Scientist: How does this 65-residue minibinder sit on its target, the Actinomycetes 2-amino-4-hydroxy-6-hydroxymethyldihydropteridine diphosphokinase?

Target: MHAVLALGANVGHRAATLRAAVDALTATDGITVDAVSTFVESAPVGAVPDQPDFLNAVALVTTTLGPHELLAAAHAVEAALGLDRSTKVPDGPRPIDVDVVAYGDVELDEDGLVLPHPRAHERAFVLGPWLELDPHARLPQGPVADLLARVAP

Starting design: RSIELDEEYKGWLLKVYEENKDEFNRLFAAGELEKLYAVIRRNVKDKVFFAIMRSFILALYEASQ

Here is the predicted structure of the unmutated complex.
Amino acid sequence: MHAVLALGANVGHRAATLRAAVDALTATDGITVDAVSTFVESAPVGAVPDQPDFLNAVALVTTTLGPHELLAAAHAVEAALGLDRSTKVPDGPRPIDVDVVAYGDVELDEDGLVLPHPRAHERAFVLGPWLELDPHARLPQGPVADLLARVAP
Amino acid sequence: RSIELDEEYKGWLLKVYEENKDEFNRLFAAGELEKLYAVIRRNVKDKVFFAIMRSFILALYEASQ
């Protein structure tokens, strides 16, 4: 099954953290990383002043894991790289996010998992890197190229 | 707060370092990274954890140059 993962980091050594996340995913049984986008900077959103810019990437993967198992693997990589949600400041810095954006053409809305990711269609820091890897990428809301043009004129 | 490597993984890295301190310091100073990875590998069998530790060792070395 083909899937799309989004990665982000805005504290510490952002590029090293993204590289470590990709390496952790590659080492996970049932995941093959097929391609990784360039790392792109994006401005933080929200009220927290003086946050560093995020560094974002998209990874295209082939997986034998089901959708919930893939999400659990993504969360395990986050935890291994120091994501501790119990000490997070709302809208504050994040050491690492690993999200499942799409899982083939599966549309799913279950406890703990919504596929495709419900906000991917409005996030340039997902759409841009994804389009870099796959010019024909689509969401239910339309082609990623069209979606990107709407959010990043 | 600043987010760093999880406390469990930091504990394992520190344990491996303390158990192999002289060898680790010598190999790091010499830039013998493949030999450093072998030191880590013989002390850590989980391949995901090894991949993370290797990535951070490389990042640390590059920052020291």

Colleague: Mainly through its third helix, which lies against a helical patch formed by target Ala20, Asp23, Ala24, Ala27 and Leu81. Binder Lys47 makes a salt bridge with target Asp29, and binder Tyr9 reaches from a loop to target Ala80. All structures and binding effects here are computed and would need experimental confirmation.

Scientist: Binder Ser55, in the third helix, rests on target Ala20 and hydrogen-bonds to Asp23. Which direction does predicted affinity move with S55Y?

Colleague: Sharply downward. The mutant has no reliable pose. A tyrosine ring is probably too bulky for a spot where serine fits closely.

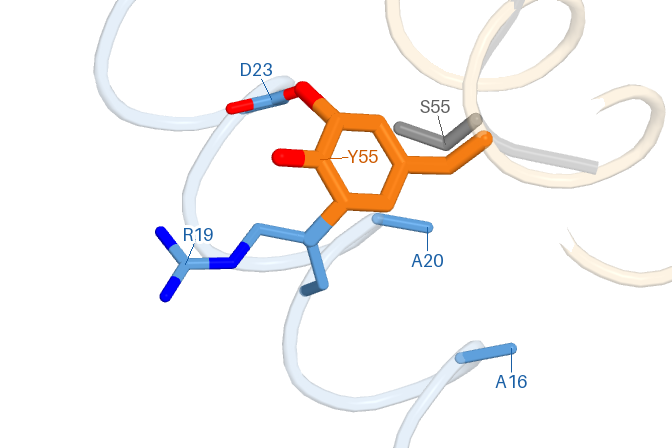
S55Y near target Ala16, Arg19, Ala20 and Asp23, with the old side chain gray, the new one orange and target residues blue. The close-ups each come from a single predicted structure, whose polar contacts are dashed; only those that persist from model to model count as bonds in the text.

Scientist: On the same helix, binder Ile52 contacts target Ala24 and Leu81. Tell me whether I52E gains or loses predicted affinity.

Colleague: It loses a great deal, and its placement becomes uncertain. Burying a charge against nonpolar side chains is likely costly.

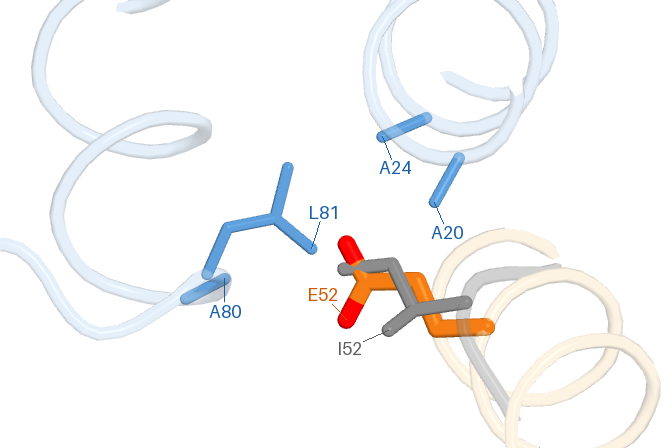
I52E laid onto the earlier pose, with target Ala20, Ala24, Ala80 and Leu81.

Scientist: Further along, binder Ala59 only grazes target Ala16. Label A59V as a predicted gain, loss or neutral.

Colleague: A large loss, with no settled pose. Extra nonpolar bulk seems unwelcome here, though the contacts don't establish why.

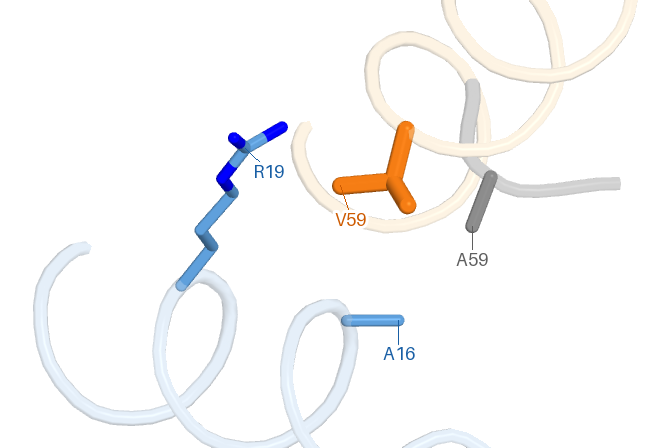
A59V beside target Ala16 and Arg19.

Scientist: Binder Phe56, also in that helix, lies against target Ala20 and Leu81. Would F56H strengthen the grip?

Colleague: No, it weakens the predicted grip, and the pose becomes doubtful. The smaller, more polar histidine may cover this patch less well.

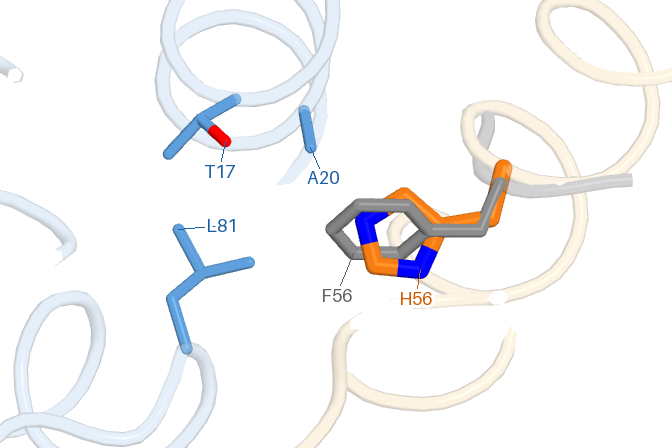
F56H with target Thr17, Ala20 and Leu81.

Scientist: Binder Ala51 touches target Asp23 from the same helix. Which way does affinity move with A51R?

Colleague: Far downward in the prediction, with no dependable pose. Arginine could in principle pair with aspartate, but it may be hard to accommodate so close to the target.

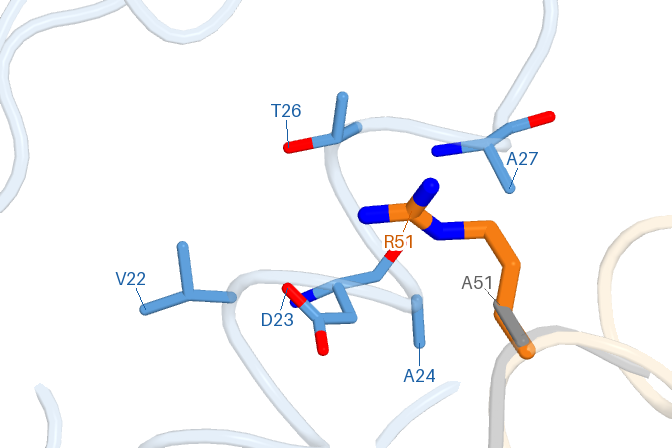
A51R laid onto the earlier pose, with target Val22, Asp23, Ala24, Thr26 and Ala27.

Scientist: Back to binder Ala59 and its faint contact with target Ala16. Does A59D gain or lose affinity?

Colleague: It gains predicted affinity and becomes the running best. Asp59 forms a salt bridge with target Arg19, the likely source of the gain. The pose also shifts: binder Phe49 meets target Ala80, binder Tyr9 leaves it, and binder Phe56 reaches target Ala16.

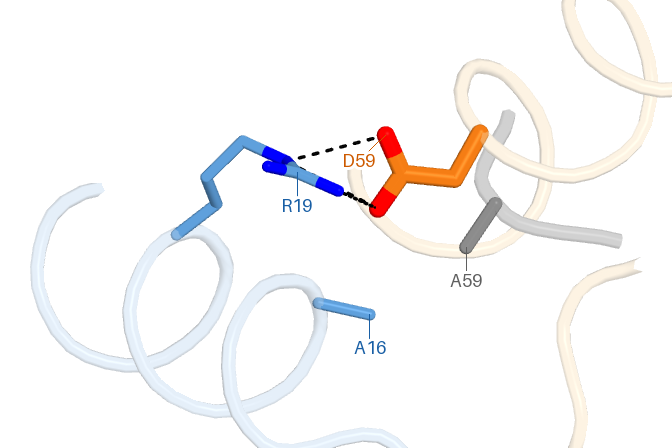
A59D beside target Ala16 and Arg19.

Scientist: D59T replaces that partner of target Arg19. Gain, loss or neutral?

Colleague: Neutral for predicted binding, so Asp59 stays. Threonine hydrogen-bonds to the same arginine. Since it is about the size of valine, polarity seems to matter here more than size or a full charge.

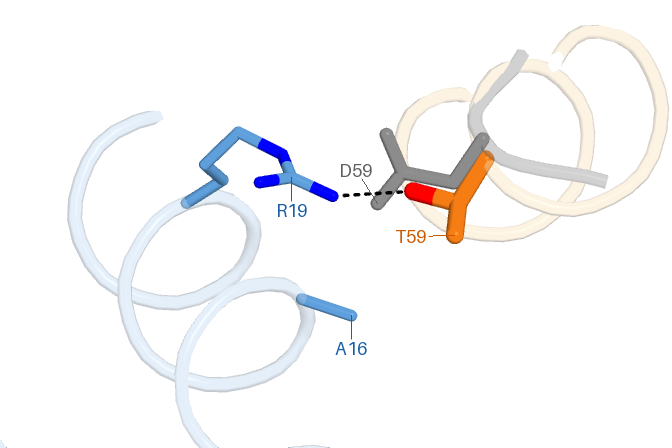
D59T beside target Ala16 and Arg19.

Scientist: Binder Phe56 now covers target Ala16, Ala20 and Leu81. Would F56R strengthen binding?

Colleague: No, predicted binding is much weaker, and no clear pose emerges. A long, charged side chain probably suits this nonpolar surface poorly.

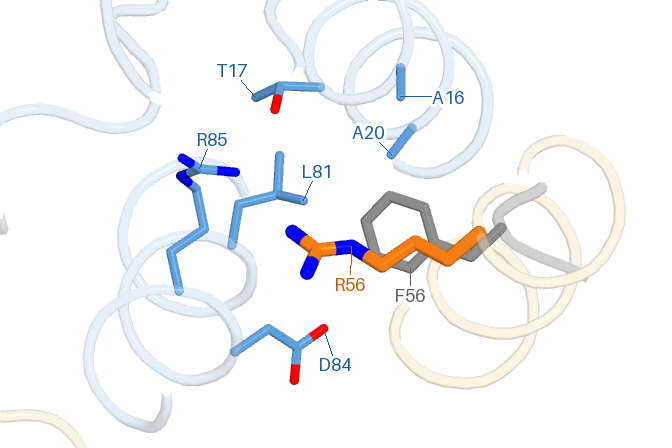
F56R with target Ala16, Thr17, Ala20, Leu81, Asp84 and Arg85.

Scientist: Binder Phe49, in the third helix, leans on target Ala80. Where does affinity go with F49K?

Colleague: Upward in the prediction, making F49K/A59D the running best. Lys49 has no lasting target contact. Binder Glu8 gains a hydrogen bond to the backbone of target His13, while binder Val48 leaves target Ala27. Lysine may suit an exposed position better, but the contacts don't settle the cause.

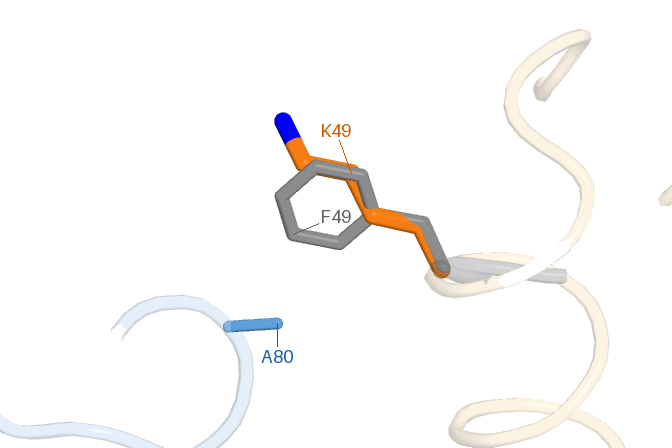
F49K beside target Ala80.

Scientist: Binder Ile52 now nestles among target Ala24, Ala80 and Leu81. Tell me whether I52F gains or loses affinity.

Colleague: It is predicted to lose heavily, with no trustworthy pose. Being hydrophobic is apparently not enough, and the ring may not fit the space.

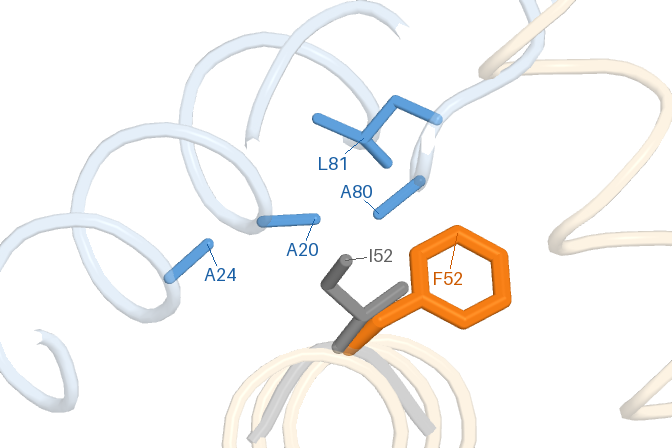
I52F laid onto the earlier pose, with target Ala20, Ala24, Ala80 and Leu81.

Scientist: How would you label I52K, which replaces the same isoleucine in that cluster?

Colleague: A large predicted loss, again without a defined pose. Both charges and a larger ring fare badly, suggesting that the site needs a compact hydrophobic side chain.

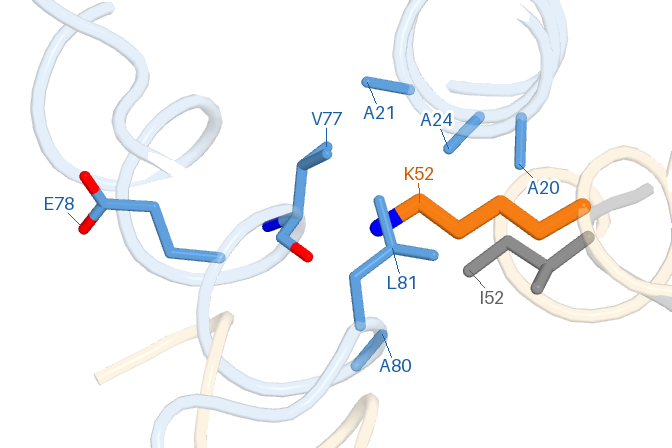
I52K laid onto the earlier pose, with target residues including Ala24, Val77, Ala80 and Leu81.

Scientist: Binder Lys10 sits in a loop and makes no consistent target contact. Would K10P strengthen the grip?

Colleague: Yes, it greatly strengthens predicted binding, and K10P/F49K/A59D becomes the running best. Pro10 settles against target Leu81, although binder Glu8 loses its hydrogen bond to target His13. Proline restricts the backbone, so it may hold the loop in a shape suited to the target.

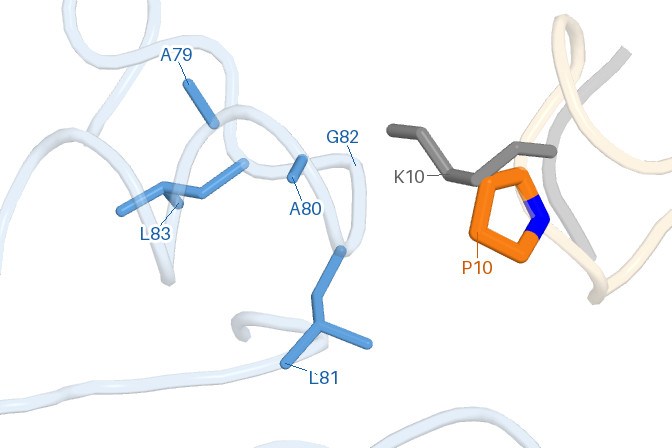
K10P with target Ala79, Ala80, Leu81, Gly82 and Leu83.

Scientist: Binder Ala51 still touches target Asp23. Which direction does affinity move with A51R in this background?

Colleague: Downward in the prediction, though less steeply than before. Arg51 lies against target Asp23 and Ala27 but forms no salt bridge. The added contact may not repay the cost of confining a long, flexible side chain.

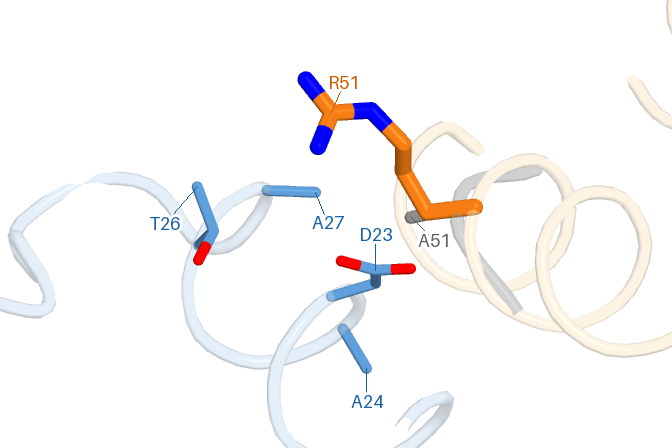
A51R with target Asp23, Ala24, Thr26 and Ala27.

Scientist: In the binder's loop, Tyr9 now rests on target His13. Does Y9R gain or lose affinity?

Colleague: It loses predicted affinity. Arg9 still touches that histidine, but binder Glu8 loses contact with target Gly12. The aromatic ring may position the loop better.

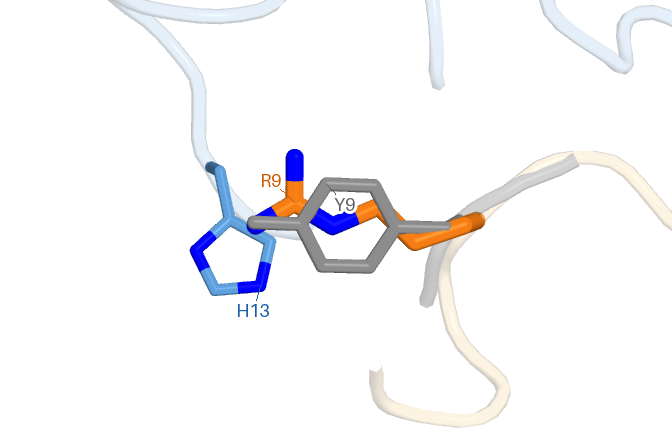
Y9R beside target His13.

Scientist: Binder Phe56 now spans target Ala16, Thr17, Ala20 and Leu81. Is F56H a gain, loss or neutral here?

Colleague: Neutral for predicted binding, so Phe56 stays. Histidine keeps only the contacts with target Ala16 and Ala20. The same edit hurt earlier, so perhaps the improved interface, where binder Pro10 also covers target Leu81, depends less on this ring.

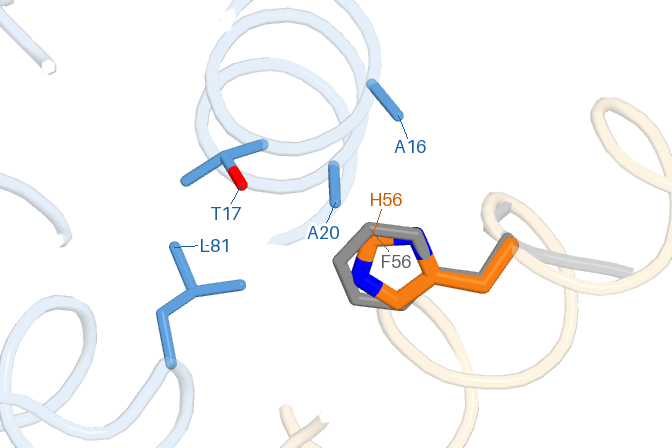
F56H with target Ala16, Thr17, Ala20 and Leu81.

Scientist: Would P10L, replacing the loop proline that touches target Leu81, strengthen the grip?

Colleague: No, the predicted grip is far weaker. Leu10 still touches that leucine, but the loop rearranges. Binder Asp6 loses a hydrogen bond to target His13, binder Glu8 leaves target Gly12, and binder Tyr9 moves from target His13 to Gly82 and Pro95. That suggests proline contributes loop shape as well as nonpolar contact.

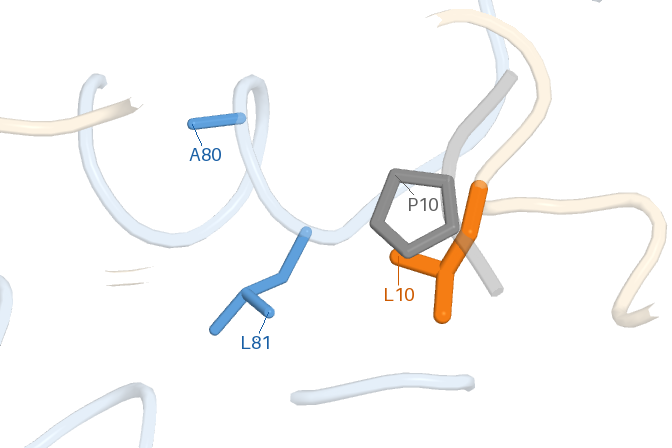
P10L beside target Ala80 and Leu81.

Scientist: Which design comes out best overall?

Colleague: K10P/F49K/A59D, which is predicted to bind far better than the start and has a confidently modelled interface.

Its sequence: RSIELDEEYPGWLLKVYEENKDEFNRLFAAGELEKLYAVIRRNVKDKVKFAIMRSFILDLYEASQ

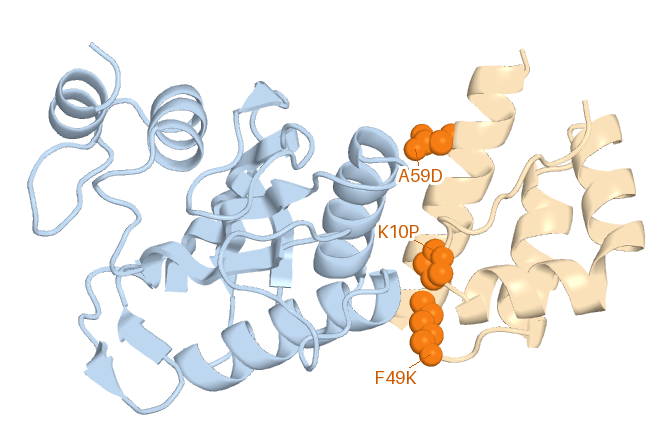
The final complex, with the target pale blue, the binder pale orange and side chains that differ from the start as orange spheres.

Scientist: So what does this target want from a binder?

Colleague: The predictions favor a helix fitted closely to its alanine-rich patch. Binder position 52 wants isoleucine's compact hydrophobic shape against target Ala24, Ala80 and Leu81. Small residues suit the neighboring positions, with binder Ala51 touching target Asp23 and binder Ser55 hydrogen-bonding to it. Binder position 56 favors phenylalanine, with histidine matching it only in the improved background.

At the edges, the favored design offers target Arg19 a polar partner at binder position 59, where aspartate or threonine serves, and keeps binder Lys47 paired with target Asp29. Lysine is preferred to phenylalanine at binder position 49. In the loop, the predictions favor binder Pro10 against target Leu81 and binder Tyr9 against target His13.

On the binder, they argue against bulk at 51 and 55, charge or a large ring at 52, arginine at 9 or 56, valine at 59, and leucine in place of the loop's proline.